A phenylalanine set in a loop beside a valine marks the binding site on the target, a T9SS type A sorting domain-containing protein from Maribacter. The binder is a 113-residue nanobody, numbered sequentially along its chain. All structures and binding effects described here are computed, and none is measured.

Target sequence: MKKLYFILLMGLTLSVYGQDSIDFRNLKNDEISGFKLYPNPATADIVHITTEQNSLKTVRIYDVFGELVLTDRISNKLLDISRLSPGVYVVQVTENQKSINRKLVVK

Starting nanobody: DVQLVESGGGLVQPGGSLRLSCAASESIDDDDVMAWYRQGPGEQRELVAVILIYNSTKYADSVKGRFTISRDNAKNMVYLLMSNLRPEDTAVYYCNRFLEDPWGQGTQVTVSS

This is the structural model for those sequences.
């Protein structure tokens, strides 16, 4: 019984640490060869994310206050942004343990 | 490089109002994302307000309903109308393009109780 409570408490503390926000003051950009995000401004529901390696990418999109508003994993270059309202966002793309951040304007 | 000069700060009583101005050295386009930030004593700089295309605006929760960002692109000006000011609004206020460098000198706003 005591061991079960301890495991549950550890699990809860880990969940709190997993909140998805970003501090724009400390952004780091790795170099990802051939990285492109287009079109920008985006006027439709789809944008393209391409790189030389074109492997699996994890995409995280943050609003202007650094709150996570969209996540995706893409292997086909296409990112669906239909859920984003018009505005400006920061798109974080991770490929092969390298991360890059770009502003995306949605019209 | 666009140079941005902030002005309009000063000493004001709680509940008072101020209008900050930001003069740009180059044209501000409708597609530019302009922002006001502030830095209080011993604090990190934080986003306060942002203005986007079609004059869409967003505000930090701490100022929502009290502050209004606007712009006049013909005059290369961005404004921050601050109303119902509180002592915690005391800070140096900066204007910039969203997530751009470098920063101007800012304008000091002091709300004394």
């Amino acid at each position: 019984m005591k061991k079960l409570y301890f495991i549950l408490l550890m699990g809860l503390t880990l969940s709190v640490y997993g909140q998805d926000s970003i501090d724009f003051r400390n952004l780091k950009n790795d170099e990802i060869s051939g990285f492109k995000l287009y079109p920008n401004p985006a006027t439709a529901d789809i944008v393209h994310i391409t790189t030389e390696q074109n492997s699996l990418k994890t995409v995280r999109i943050y609003d202007v206050f650094g709150e996570l508003v969209l996540t995706d994993r893409i292997s086909n270059k296409l990112l669906d942004i239909s859920r984003l309202s018009p505005g400006v966002y920061v798109v974080q793309v991770t490929e092969n343990q390298k991360s890059i951040n770009r502003k995306l304007v949605v019209k | 490089d666009v140079q941005l000069v902030e002005s309009g700060g000063g000493l004001v009583q709680p509940g008072g109002s101020l209008r900050l101005s930001c003069a740009a050295s180059e044209s501000i386009d409708d597609d530019d994302v302009m922002a006001w930030y502030r830095q209080g004593p011993g604090e990190q700089r934080e986003l306060v307000a942002v203005i986007l295309i079609y004059n869409s605006t967003k505000y930090a929760d701490s100022v929502k309903g009290r502050f209004t960002i606007s712009r006049d692109n013909a005059k290369n000006m961005v404004y921050l109308l601050m109303s119902n000011l509180r002592p915690e609004d005391t800070a140096v206020y900066y204007c910039n393009r969203f997530l751009e460098d470098p920063w101007g000198q800012g304008t000091q706003v002091t709300v004394s109780s």

That phenylalanine is F65. The site also takes in target loop residues F24, R25, V64, P86 and K107, and strand residues G87, V88, V90, K103, V105 and V106. The starting binder covers the nonpolar part with V33 in CDR1, L47 and A60 in the framework, V50 and L52 in CDR2, and F98 and L99 in CDR3. Its D31 and E100 form salt bridges with target K107 and K103, respectively. Each variant is built on the best design so far, the incumbent, and compared with it.

## Variant 1: Y59F+F98K

For Y59F+F98K, predicted affinity falls sharply. In the incumbent, binder Y59 in CDR2 only grazes target F65, while F98 lies against F24, V64 and V88 and makes a backbone hydrogen bond to K103. The variant yields no reliable model of the complex. A charged lysine plausibly suits that nonpolar patch poorly, although the substitutions are not separated.

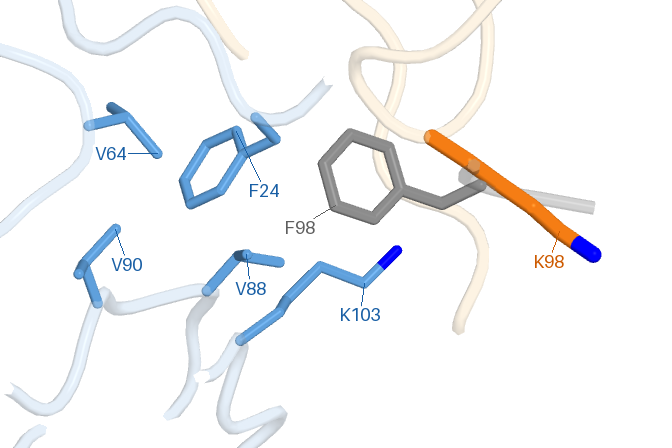
F98K with target F24, V64, V88, V90 and K103, showing the old side chain in gray, the new in orange and target residues in blue. Dashes in these pictures mark polar contacts in a single prediction; only those that persist from model to model count as bonds in the text.

## Variant 2: V33T+L52I

Modeling suggests that the binder gains affinity upon V33T+L52I. Binder T33 touches target V88 as valine did, and I52 keeps leucine's contacts with G87 and V88. Elsewhere, framework Q44 gains a hydrogen bond to target R25. That bond or a subtly better fit may account for the gain, but neither substitution can be credited alone. This variant becomes the incumbent.

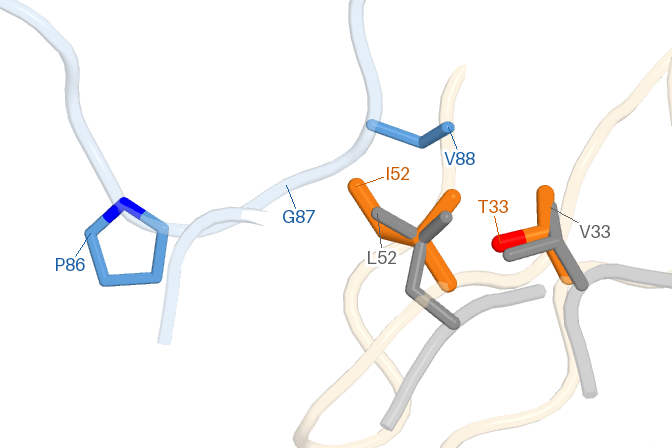
L52I and V33T with target P86, G87 and V88.

## Variant 3: L99Y

L99Y is expected to lower affinity. Binder L99 rests against target F24, whereas tyrosine also reaches L27, V90 and K103. Meanwhile, binder Y54 loses contact with target P86. The wider reach brings no benefit, perhaps because accommodating the ring disturbs the fit elsewhere.

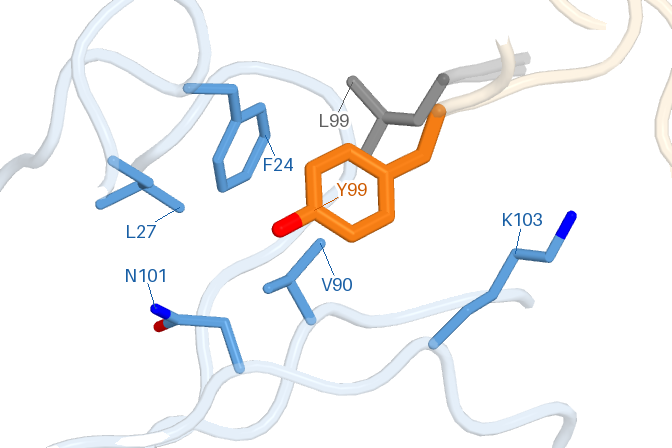
L99Y with target F24, L27, V90, N101 and K103.

## Variant 4: F98R+L99F

For F98R+L99F, computed affinity drops steeply. The incumbent's F98 sits among target F24, V64, V88 and V90, with L99 alongside on F24, but the variant cannot be placed with confidence. Arginine would bring positive charge to a nonpolar patch bordered by K103, a likely penalty that an aromatic ring at the next position evidently does not offset.

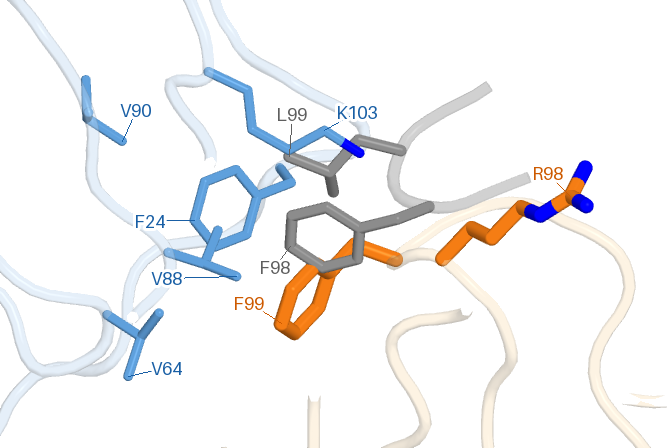
F98R and L99F with target F24, V64, V88, V90 and K103.

## Variant 5: Y59S

Upon Y59S, the modeled binder retains about the same affinity. Serine, like tyrosine, has only a glancing contact with target F65, so the ring at binder position 59 appears to contribute little. The incumbent keeps Y59.

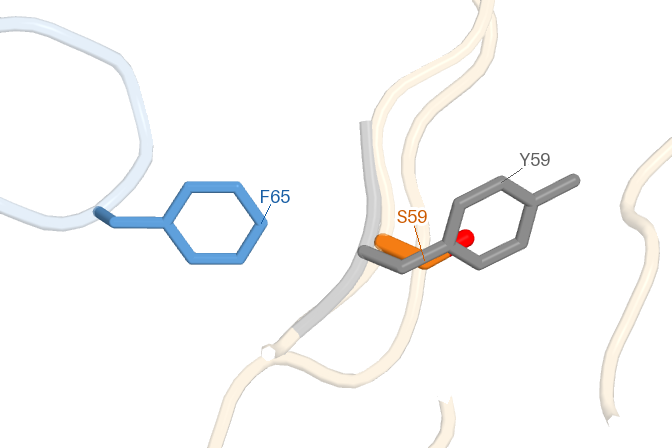
Y59S with target F65.

## Variant 6: D31L+L99I

D31L+L99I is expected to weaken binding. Leucine at binder position 31 gives up the salt bridge to target K107 and finds no lasting partner. I99 keeps F24 and adds V90. Binder F98 trades its backbone hydrogen bond to K103 for a packing contact, and Y54 switches from target P86 to K107. The lost polar interactions could explain the decline, but the substitutions are confounded.

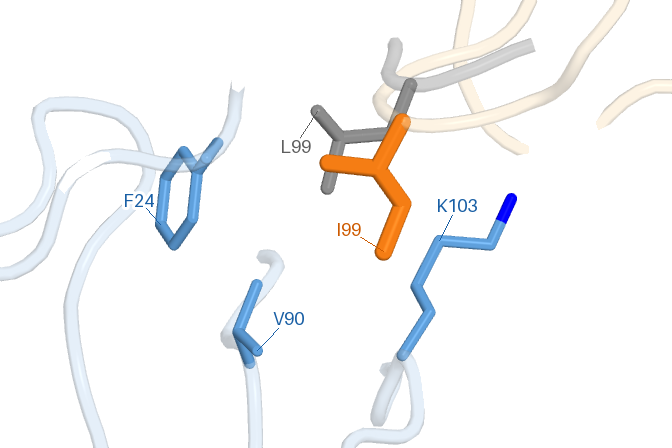
L99I with target F24, V90 and K103.

## Variant 7: Y59N

For Y59N, predicted affinity stays roughly level. Asparagine brushes target F65 as lightly as tyrosine does. Together with the serine result, this suggests that binder position 59 is peripheral and tolerates small polar side chains. The incumbent is unchanged.

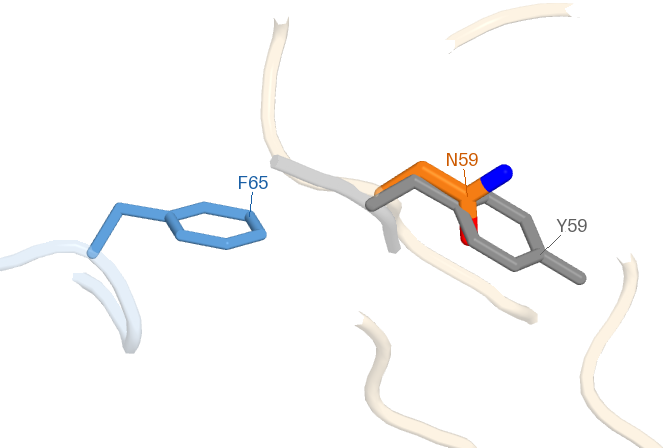
Y59N with target F65.

## Variant 8: T33N+I53K

Modeling suggests a large loss of affinity upon T33N+I53K. In the incumbent, binder T33 touches target V88, and I53 in CDR2 lies against P86 and K107. No dependable binding mode emerges for the variant. Lysine may be repelled by K107, and asparagine may be too polar for V88; either or both could be responsible.

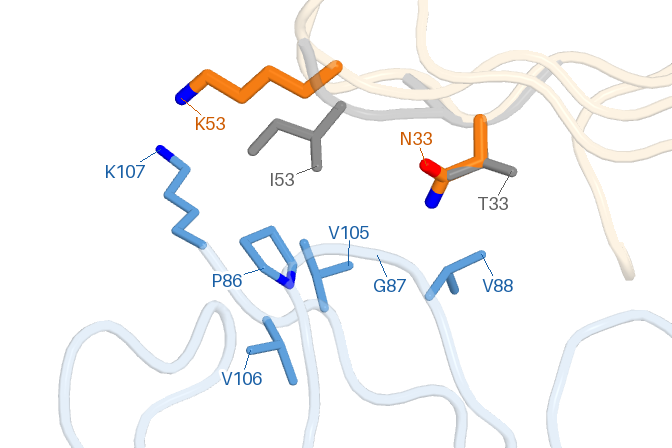
I53K and T33N, laid onto the earlier design's pose, with target P86, G87, V88, V105, V106 and K107.

## Variant 9: L99I

L99I alone is expected to lower affinity greatly. Isoleucine touches target F24 just as leucine does, and binder Y54 again moves from P86 to K107. Branching close to the backbone may fit this CDR3 position poorly, but the contacts do not explain the size of the loss. Since D31L+L99I fares less badly, its decline cannot simply be assigned to the missing salt bridge.

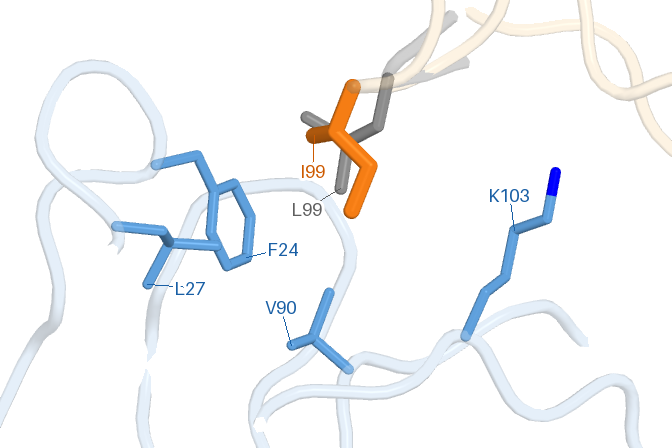
L99I with target F24, L27, V90 and K103.

## Variant 10: F98G+L99R

For F98G+L99R, predicted affinity falls far below the incumbent's, and the binder's placement becomes uncertain. Glycine removes the ring that spans target F24, V64, V88 and V90, while arginine replaces the leucine on F24 with a charged group. Together they probably strip CDR3 of its hydrophobic hold.

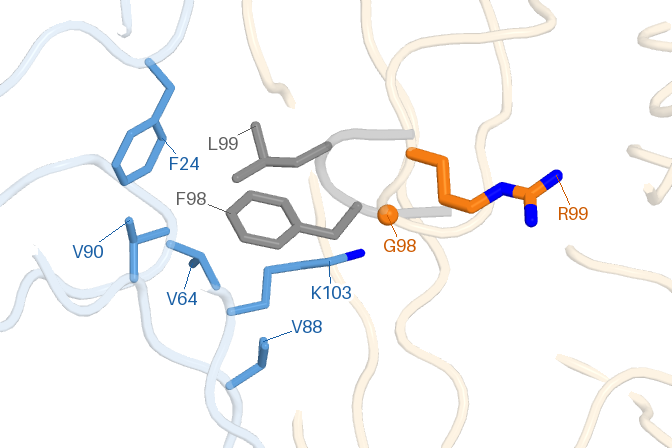
F98G and L99R, laid onto the earlier design's pose, with target F24, V64, V88, V90 and K103.

## Variant 11: I53V+F98L

Upon I53V+F98L, the modeled binder loses much of its affinity. Both substitutions keep nonpolar character but shrink the side chain, one facing target P86 and K107 and the other the patch around F24 and V88. No trustworthy complex results. Hydrophobicity alone therefore seems insufficient, with size or shape mattering at one or both positions.

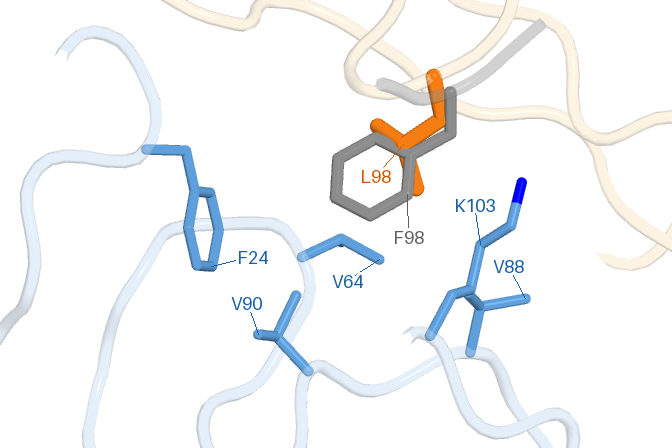
F98L with target F24, V64, V88, V90 and K103.

## Variant 12: Y59W+F98H

Y59W+F98H is expected to reduce affinity severely, and the variant has no well-defined pose. Histidine keeps a ring at binder position 98, but a smaller, more polar one for target F24 and the nearby valines. It is the likelier cause, given the marginal contact of Y59 with F65, although bulky tryptophan is not tested alone.

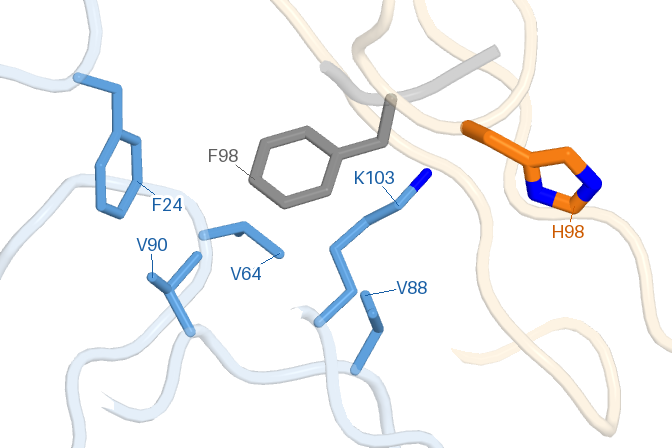
F98H, laid onto the earlier design's pose, with target F24, V64, V88, V90 and K103.

## Variant 13: Y59E+F98P

For Y59E+F98P, computed affinity falls sharply, and the complex cannot be modeled reliably. Proline removes the aromatic ring from the F24 patch and constrains the binder backbone that hydrogen-bonds to target K103. Either effect could be damaging, and the charge introduced near target F65 by glutamate may also contribute.

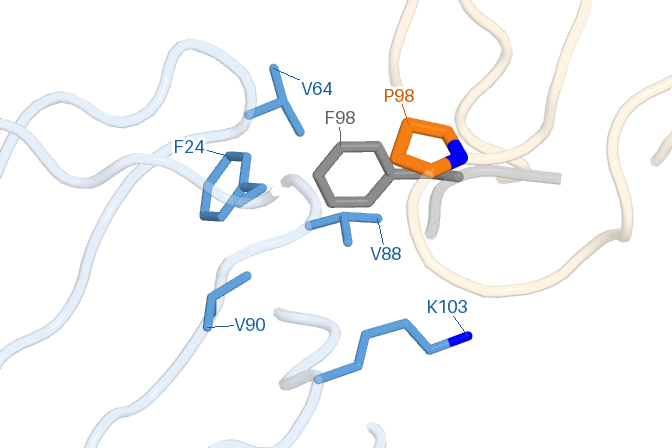
F98P with target F24, V64, V88, V90 and K103.

## Variant 14: L99Q+E100G

Modeling suggests that the binder loses affinity heavily upon L99Q+E100G. Glutamine still meets target F24 but offers it a more polar surface than leucine does. Glycine abolishes the salt bridge from binder E100 to target K103 and may loosen CDR3. The share of each substitution is unknown.

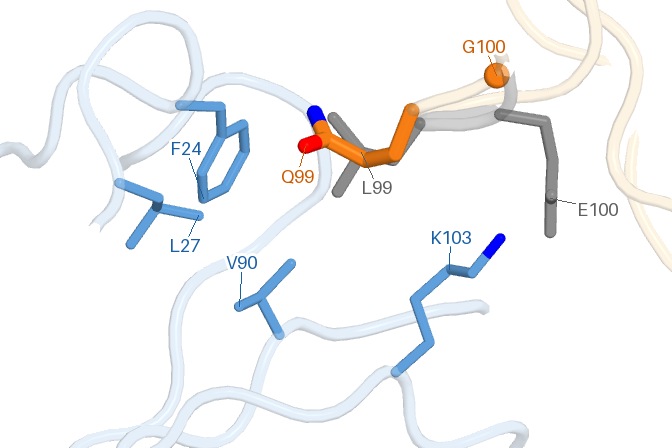
L99Q and E100G with target F24, L27, V90 and K103.

## Variant 15: I53F

I53F is expected to raise affinity. Phenylalanine keeps isoleucine's contacts with target P86 and K107 and extends to G87 and V105. Because glycine has no side chain, G87 plausibly leaves room for a flat ring to lie close to the strand. The gain comes even though binder T33 loses contact with V88 and Y54 with P86. This variant becomes the incumbent, carrying V33T+L52I+I53F.

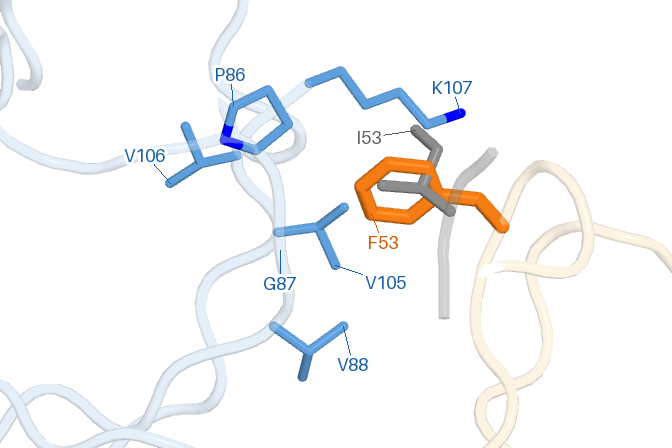
I53F with target P86, G87, V88, V105, V106 and K107.

## Variant 16: F53G+D101E

For F53G+D101E, predicted affinity drops steeply. Glycine forfeits the ring's contacts with target P86, G87, V105 and K107, and the return of binder T33 to V88 does not compensate. Position 101 in CDR3 has no persistent target contact as either aspartate or glutamate, which points to the missing ring as the probable cause.

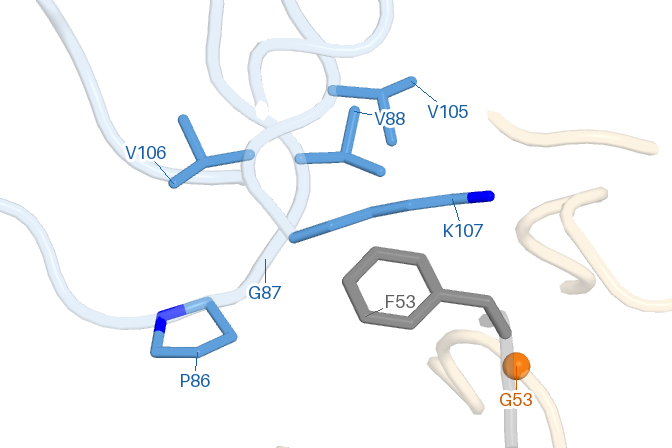
F53G with target P86, G87, V88, V105, V106 and K107.

## Variant 17: K58F+F98I

Upon K58F+F98I, the modeled binder suffers a large loss of affinity. Phenylalanine at CDR2 position 58 touches target F65, as lysine does. I98, however, keeps only V64, giving up F24, V88, V90 and K103, including the backbone hydrogen bond. Binder I52 also loses V88, and F53 loses G87. The pattern suggests that F98 helps seat CDR2 as well, although K58F may play a part.

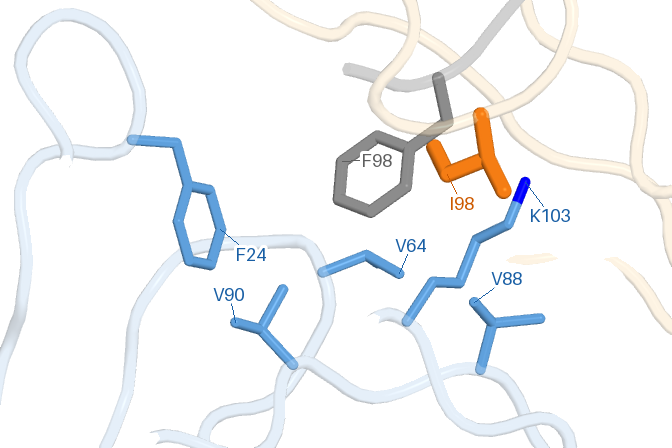
F98I with target F24, V64, V88, V90 and K103.

## Variant 18: F53G+K58R

F53G+K58R is expected to lower affinity greatly. Arginine preserves both the charge at binder position 58 and its contact with target F65. Glycine again vacates the surface formed by P86, G87, V105 and K107, while binder T33 regains V88. A similar loss with a different companion substitution strengthens the inference that F53 matters.

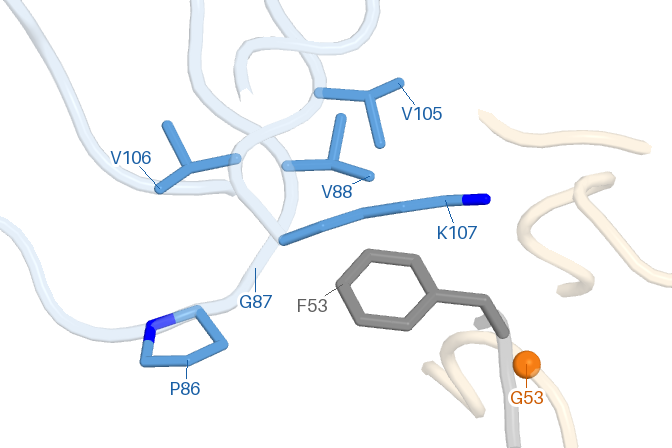
F53G with target P86, G87, V88, V105, V106 and K107.

## Variant 19: L99A

For L99A, predicted affinity falls. Alanine appears too short to maintain leucine's contact with target F24 and makes no other stable contact. Since tyrosine and isoleucine also do worse while keeping that contact, binder position 99 seems to need leucine's particular shape as well as its reach.

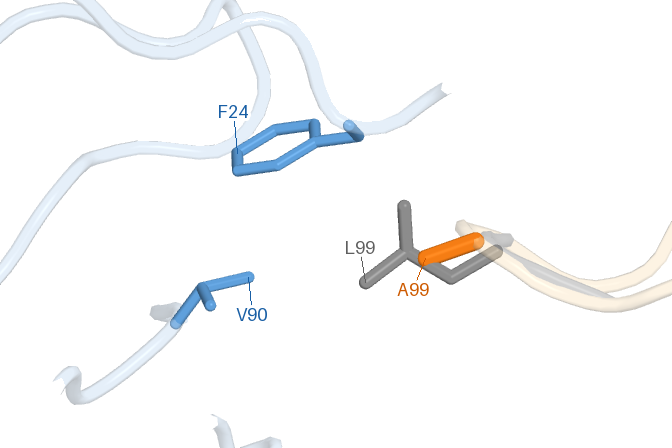
L99A with target F24 and V90.

## Final design

The best design overall is V33T+L52I+I53F. It is predicted to bind far better than the starting nanobody, and its interface is modeled with confidence.

Final sequence: DVQLVESGGGLVQPGGSLRLSCAASESIDDDDTMAWYRQGPGEQRELVAVIIFYNSTKYADSVKGRFTISRDNAKNMVYLLMSNLRPEDTAVYYCNRFLEDPWGQGTQVTVSS

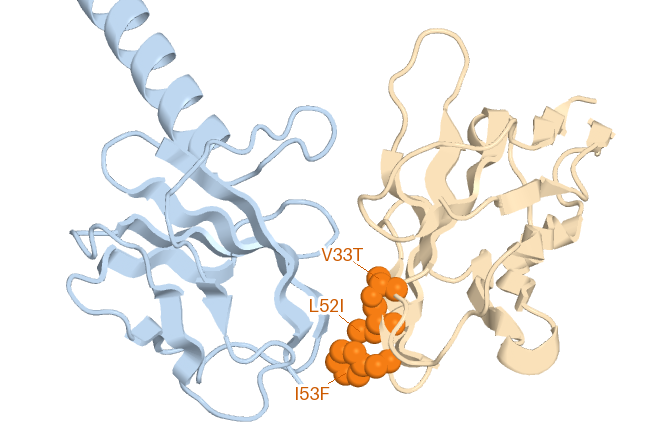
The whole final complex, with the target in pale blue, the binder in pale orange and side chains that differ from the start as orange spheres.

## What the target wants

The predictions favor a binder with aromatic rings at positions 98 and 53. F98 fills the patch formed by target F24, V64, V88 and V90 and hydrogen-bonds through its backbone to K103. Every variant replacing it fares far worse, although each carries a second substitution. F53 covers P86, G87, V105 and K107 and outperforms isoleucine in a direct comparison.

Around these rings, the models favor leucine at binder position 99 against target F24, and isoleucine at 52 against G87 and V88, the latter tested only together with T33. Binder L47 covers V64 and F65, and K58 also touches F65. Polar support comes from binder D31 paired with target K107 and Q44 bonded to R25, though neither is tested in isolation. Position 59 accepts serine or asparagine without predicted benefit.

The predictions argue against charged, polar or smaller side chains at binder position 98, glycine or lysine at 53, and tyrosine, isoleucine or alanine at 99. Added contacts alone do not ensure a predicted gain; the favored side chains appear to be those that match the shape of the target's nonpolar surface.